Client: The target is a DUF4180 domain-containing protein from Paenibacillus, possibly just one domain of it, and the binder is a nanobody.

Target: MNYQLVEKNSQTIIVVTSAEPPIATGKEANSFNEACMEHNALRLIVYAEALSEDFFNLRTGLAGEILQKFVNFSLQVAIVTTNGSLIQGRMKELLVESNRGNMFRVFASQAEAEIWLAGS

Starting design: QVQLQESGGGSVQPGGSLTLSCAASGYIDSNTIMGWFRQAPGKENEGVAAISVSRGSTTYADSVKGRFTISRDNAKDTVYLRMNSLKPEDTAIYYCASGNPRIPGAFGFFYWGQGTQVTVSS

The two are predicted to dock like this:
Amino acid sequence: MNYQLVEKNSQTIIVVTSAEPPIATGKEANSFNEACMEHNALRLIVYAEALSEDFFNLRTGLAGEILQKFVNFSLQVAIVTTNGSLIQGRMKELLVESNRGNMFRVFASQAEAEIWLAGS
Amino acid sequence: QVQLQESGGGSVQPGGSLTLSCAASGYIDSNTIMGWFRQAPGKENEGVAAISVSRGSTTYADSVKGRFTISRDNAKDTVYLRMNSLKPEDTAIYYCASGNPRIPGAFGFFYWGQGTQVTVSS
Repeated sequence: MNYQLVEKNSQTIIVVTSAEPPIATGKEANSFNEACMEHNALRLIVYAEALSEDFFNLRTGLAGEILQKFVNFSLQVAIVTTNGSLIQGRMKELLVESNRGNMFRVFASQAEAEIWLAGS
Repeated sequence: QVQLQESGGGSVQPGGSLTLSCAASGYIDSNTIMGWFRQAPGKENEGVAAISVSRGSTTYADSVKGRFTISRDNAKDTVYLRMNSLKPEDTAIYYCASGNPRIPGAFGFFYWGQGTQVTVSS
């Protein structure tokens, strides 16, 4: 797993640019939490290339498994992708009143993700 | 682990009604959201309705508001989707799903049933 540290507004952000092979299981996703713990970071950016295509196929359950691990570690996570269907919300979101989730979003660019993560 | 089994699908004429059921087995805690998704041929997966286990709060896609009602029977761990005034565009495979309401949108649903077919045609 290839990652960098970025500092913005006194916040440490872990930026995962790639993984070989792409992360395809919840066990493999422990690497995200381990990198965050190593650097005392609670903010994570993951490029879509670091994730198996199964992450974006919701009926596999992979996204839910991985995102649950992020919730359990109180991580705030952004995915960066150029795939417009993931950004434009073609898989429409259902929001229950108690689910105001600011723990996870998808962005077209790292710059946008950093602004969101640093602005809390 | 949670296992989900849908039932109640079938064929109906436009204007008709169906009720889908989703039986959940395994551990369901108060921090669970349950919902229905659908996928029509050649189209993307679409969220239809969701209900919070703890609060009973509901949400609906705009395309089904006023026609569909989601409900839950706490005693049986069963979620229902009552579908009225059915239209041809409601034809799809309907999936029951459950997950964590703290994760926004469809990404928060990580247990899925196998689906039940609903066909609306004259």

How does the binder sit?

Consultant: The structures and binding changes I describe are all computed predictions, not measurements. Numbering is sequential along each chain, with no antibody scheme.

The binder's CDR3 lies against a largely helical patch. Its Phe107 rests on target Leu58, Ala63, Leu67 and Phe104, and its Ile103 on Leu67 and Val71. Binder Ile33 and Thr59 meet the target loop around Val96, while framework Gln39, Tyr95 and Trp112 gather at target Arg59.

Client: Binder Asn100 hydrogen-bonds to target Gln68. True or false: N100D weakens predicted binding.

Consultant: False, it is predicted to strengthen it, so this mutant becomes the working design. Asp100 keeps that bond and the pose shifts. Binder Arg102 now lies against target Val71 and hydrogen-bonds to Asn72, and binder Ile103 reaches Gln68, though binder Thr59 leaves Leu94. The carboxylate may be a better acceptor, or may help organize CDR3.

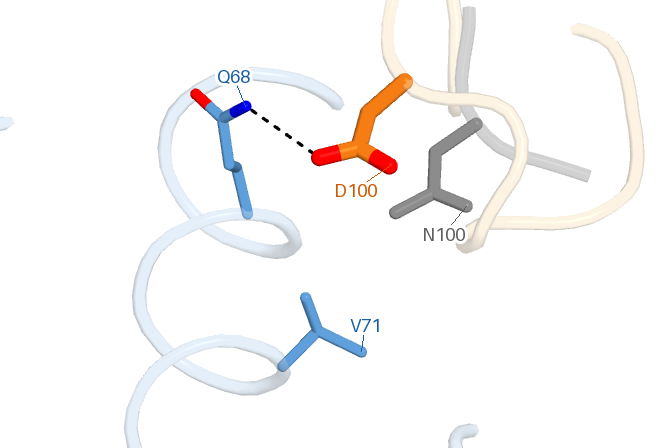
N100D near target Gln68 and Val71, with the old side chain gray, the new one orange and target residues blue. Dashes in these pictures mark polar contacts in a single prediction; the text counts only contacts that most of the models share.

Client: Binder Ile103 now touches target Leu67 and Gln68; Phe107 touches Leu58, Ala63, Met91 and Leu94; and Phe110 covers Gly61, Gly64 and Gln68. With I103W+F107L+F110D, do we lose predicted affinity?

Consultant: Yes, it falls sharply, and no reliable pose emerges. Added bulk, a smaller anchor or a charge against the helix could each be responsible.

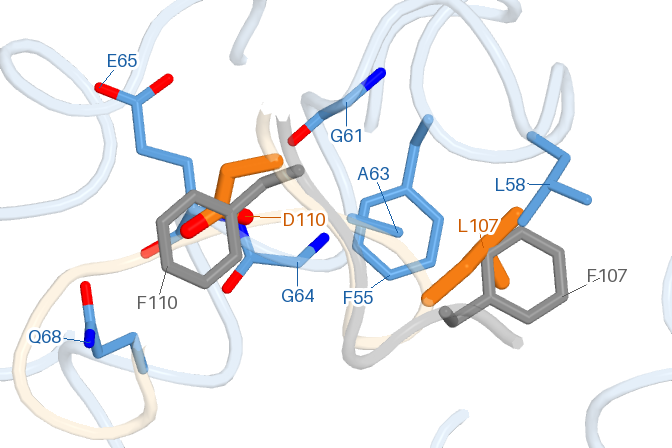
F107L+F110D from this mutant, laid onto the earlier pose near target Leu58, Gly64 and Gln68.

Client: Binder Arg102 contacts target Val71 and Asn72. How should R102G rank against the working design?

Consultant: Far below it in predicted binding, with no dependable placement. Glycine offers no side chain to either partner and probably loosens the loop.

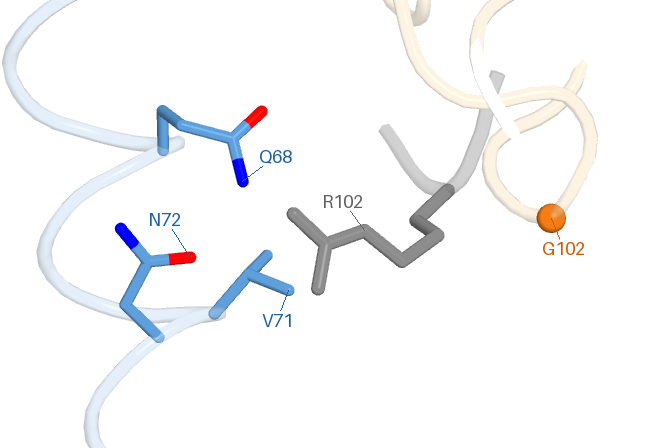
R102G beside target Gln68, Val71 and Asn72.

Client: Consider R102L, at that same contact with Val71 and Asn72. Does it raise, lower or preserve predicted binding?

Consultant: It lowers it greatly, again leaving the pose uncertain. Leucine is hydrophobic, but its side chain cannot hydrogen-bond to Asn72, which suggests that arginine's reach and polar tip matter.

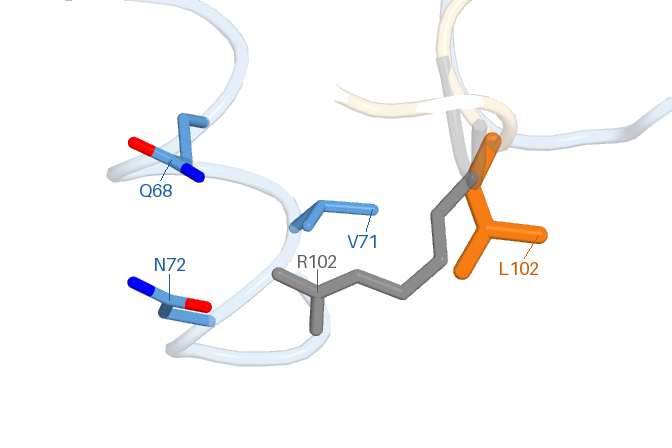
R102L laid onto the earlier pose, beside target Gln68, Val71 and Asn72.

Client: Binder Phe109 only grazes target Gly61. Is it correct that F109H outperforms the working design?

Consultant: Incorrect; it is predicted to underperform badly, with no settled pose. So slight a contact doesn't explain that. Perhaps the phenyl ring supports CDR3 from within.

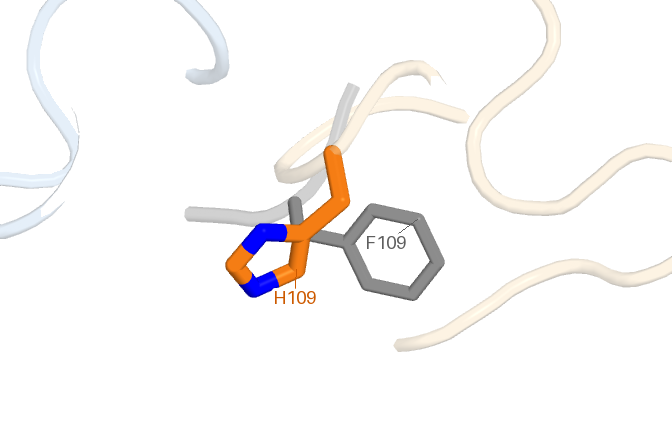
F109H, with no target residue close enough to be drawn.

Client: R102S+I103V+F107R replaces the binder residues facing target Asn72, Leu67 and Met91, respectively. True or false: predicted binding weakens.

Consultant: True, and greatly; the binder finds no convincing position. Losing Arg102 may suffice, though shortening residue 103 and putting a charge into a hydrophobic site could contribute.

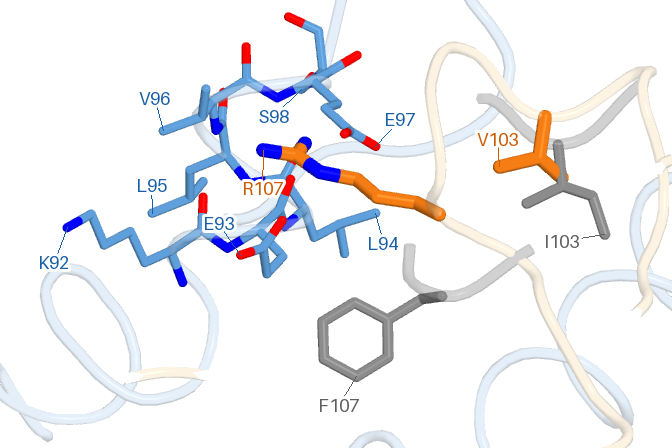
F107R+I103V from this mutant, laid onto the earlier pose, with target Lys92 through Ser98.

Client: Binder Ser52, in CDR2, has no consistent target contact. With S52T, do we lose predicted affinity?

Consultant: No, we gain it, and carry Thr52 forward. The pose shifts, but threonine makes no consistent contact at this stage either, so the contacts leave the gain unexplained.

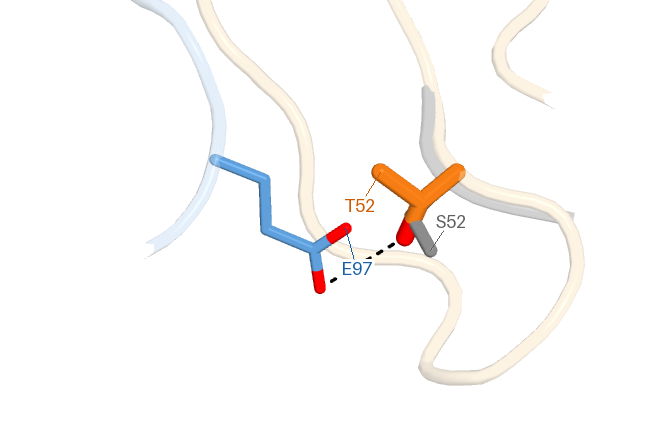
S52T near target Glu97, with the old binder laid onto the new pose.

Client: Binder Pro101 has no regular partner. Phe107 now touches target Leu58, Ala63, Leu67 and Phe104, and Phe110 still covers Gly61, Gly64 and Gln68. How should P101R+F107Y+F110M rank?

Consultant: Far above the working design in predicted binding, so all three substitutions stay. Tyr107 gives up Leu67 but adds target Ile87, Arg90 and Met91, keeping a backbone hydrogen bond with Gly64. Met110 retains the old contacts, Arg101 brushes target Ser98 and Asn99, and binder Thr59 gains Val96. Wider contact between the target's helices may help, but no one substitution can take the credit.

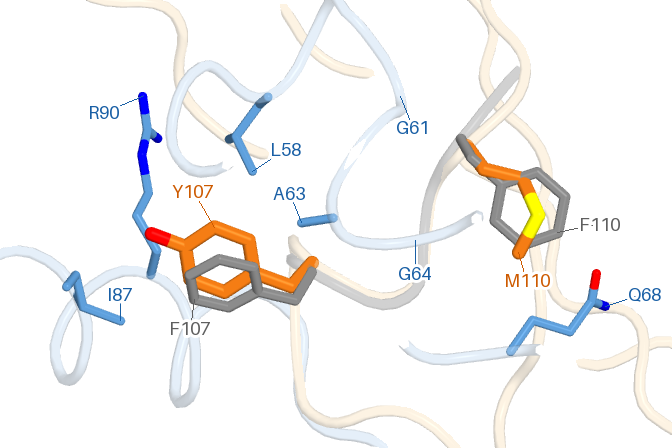
F107Y+F110M from this mutant, among target Leu58, Gly64, Gln68, Ile87 and Arg90.

Client: Binder Thr59 lies along target Leu94 to Val96, hydrogen-bonding to Leu95's backbone. Binder Gly105 makes a backbone hydrogen bond with Met91, and Tyr107 sits as you describe. Does T59Y+G105S+Y107N raise, lower or preserve predicted binding?

Consultant: It lowers it steeply, and no trustworthy pose remains. Tyrosine might crowd the target loop, serine might strain the CDR3 turn, and asparagine seems too small and polar for that pocket. Their effects can't be separated.

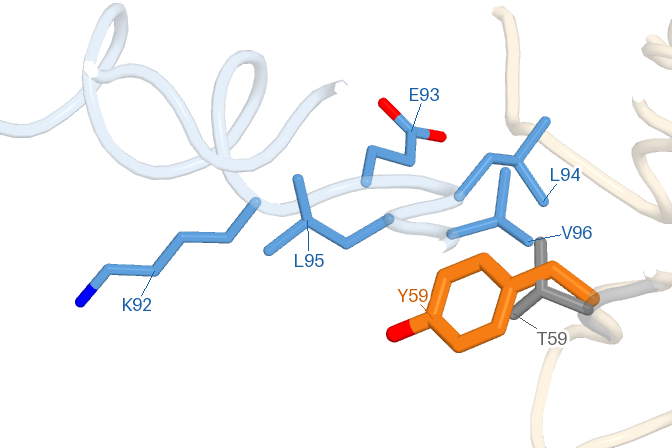
T59Y from this mutant, laid onto the earlier pose beside target Leu94, Leu95 and Val96.

Client: Binder Tyr107 contacts target Leu58, Ala63, Ile87, Arg90, Met91 and Phe104. Is it correct that Y107M outperforms the working design?

Consultant: Correct, it is predicted to bind better, and we adopt it. Met107 trades Leu58, Ala63 and Phe104 for Phe55 and Leu67, keeping the rest and the Gly64 bond. Framework Phe37 and Asn45 gain target Leu58 and Arg59, while binder Ser57 leaves Glu97 and binder Pro104 leaves Met103. A flexible hydrophobic chain probably fits this pocket better than tyrosine's rigid ring.

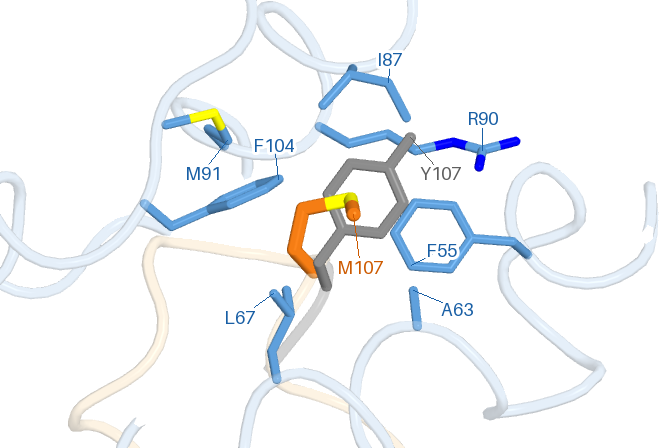
Y107M among target Phe55, Leu67, Ile87, Arg90 and Met91.

Client: R102N+I103G+M107W changes that pocket residue, along with the binder's contacts to target Val71, Asn72, Leu67 and Gln68. True or false: predicted binding weakens.

Consultant: True, drastically, with no credible pose. Tryptophan may overfill the pocket, but the shortened neighbors at 102 and 103 could account for the loss themselves.

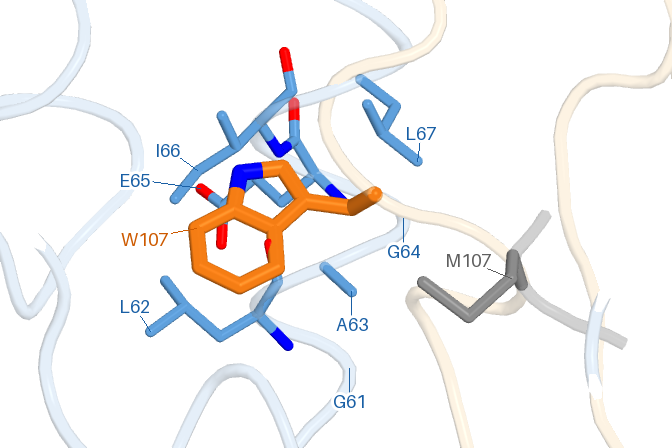
M107W from this mutant, laid onto the earlier pose beside target Gly61 through Leu67.

Client: Binder Pro104 rests on target Met91. With P104V, do we lose predicted affinity?

Consultant: Yes, a great deal. Val104 only skims target Glu93, Leu95, Ser98 and Gly101. Binder Phe37 and Ala106 pick up Met91, but the hydrogen bonds from binder Gly105 to Met91 and binder Gly47 to Glu93 disappear. Proline probably holds the turn in a shape that permits them.

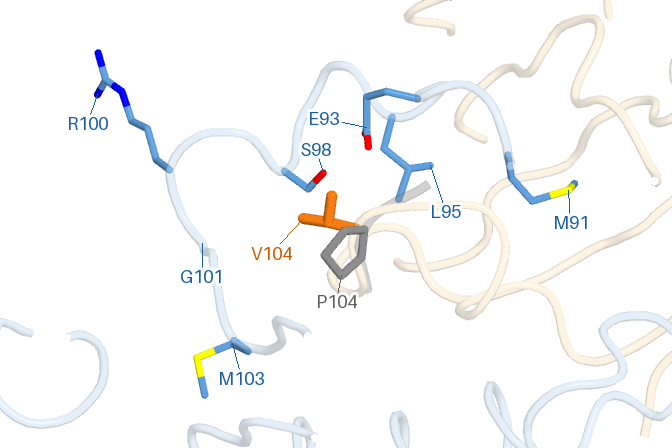
P104V near target Met91, Glu93, Leu95 and Ser98.

Client: Binder Arg102 still meets target Val71 and Asn72. How should R102V rank against the working design?

Consultant: Far below it in predicted binding. Valine scarcely reaches target Val71 and Ser98, and the Asn72 bond is gone. Binder Ser57 regains Glu97, but framework contacts with Leu58, Arg59 and Glu93 are lost. Like glycine and leucine, valine apparently cannot replace a long hydrogen-bond donor.

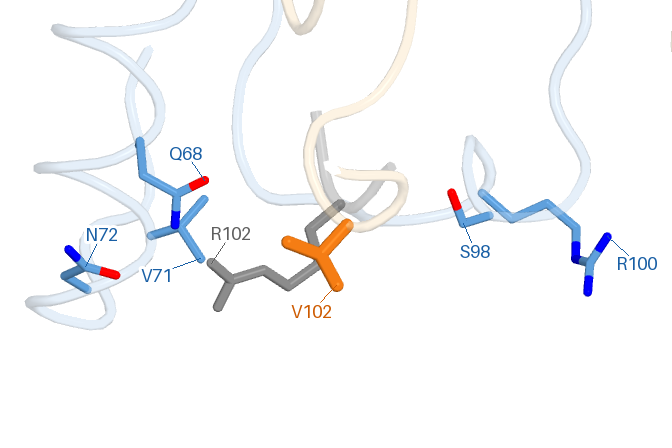
R102V near target Gln68, Val71, Asn72 and Ser98.

Client: Binder Asp100 hydrogen-bonds to target Gln68. Does the reversal, D100N, raise, lower or preserve predicted binding?

Consultant: It lowers it markedly. Asn100 still bonds to Gln68 and also leans against it, and binder Pro104 gains target Asn99, so the contacts don't explain the drop. Aspartate is favored in both directions, which points to its charge.

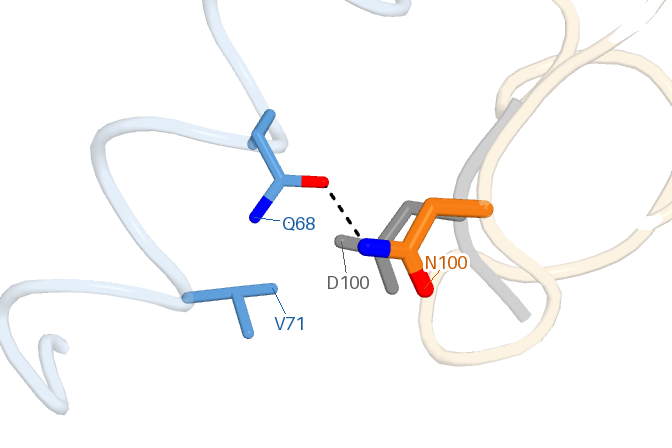
D100N beside target Gln68 and Val71.

Client: Binder Arg101 brushes target Ser98, and Ile103 touches Leu67 and Gln68. Binder Ala106 contacts Leu58, Arg90 and Glu93, with backbone hydrogen bonds to the last two. Is it correct that R101G+I103G+A106V outperforms the working design?

Consultant: Incorrect; it is predicted to do far worse, without a well-defined pose. The glycines may slacken CDR3 and valine may crowd those backbone bonds, but none is tested alone.

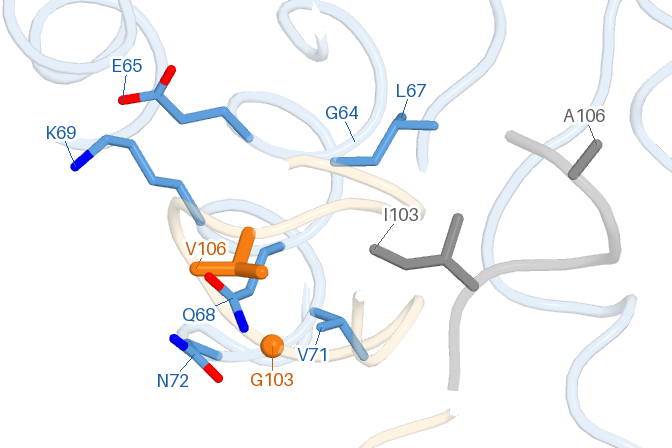
A106V+I103G from this mutant, laid onto the earlier pose near target Leu67, Gln68 and Val71.

Client: Which design comes out best?

Consultant: The one carrying S52T+N100D+P101R+F107M+F110M. It has a confidently modelled interface and is predicted to bind far better than the start.

Final design: QVQLQESGGGSVQPGGSLTLSCAASGYIDSNTIMGWFRQAPGKENEGVAAITVSRGSTTYADSVKGRFTISRDNAKDTVYLRMNSLKPEDTAIYYCASGDRRIPGAMGFMYWGQGTQVTVSS

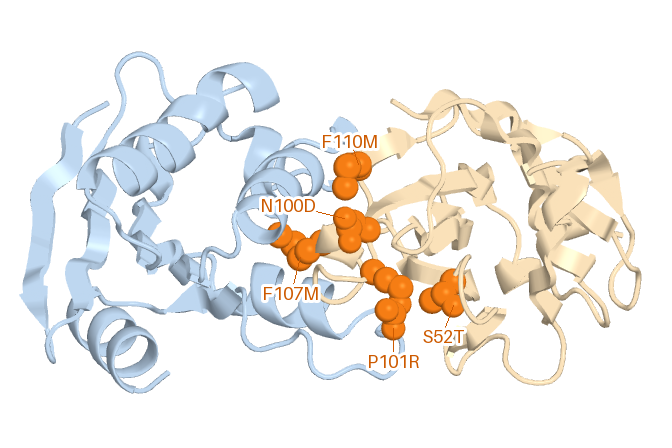
The final complex, with the target pale blue, the binder pale orange and side chains that differ from the start as orange spheres.

Client: What does this target want from a binder?

Consultant: The predictions favor a flexible hydrophobic side chain, methionine, at binder 107, among target Phe55, Leu67, Ile87, Arg90 and Met91. They favor aspartate at 100 for target Gln68 and arginine at 102 for Val71 and Asn72. Binder Ile103 and Met110 supply nonpolar cover along that helix, though neither is tested alone.

They also favor keeping the binder's Pro104, Gly105 and Ala106 turn, whose backbone bonds to target Arg90, Met91 and Glu93. Around it, binder Ile33, Thr52 and Thr59 end up against target Val96, while the framework covers target Leu58 and Arg59.

They disfavor shorter, nonpolar residues at 102, asparagine at 100, valine at 104, and histidine at 109, even though that position hardly meets the target. Charged, small polar or very bulky residues at 107 look risky too, but that evidence comes only from combined substitutions.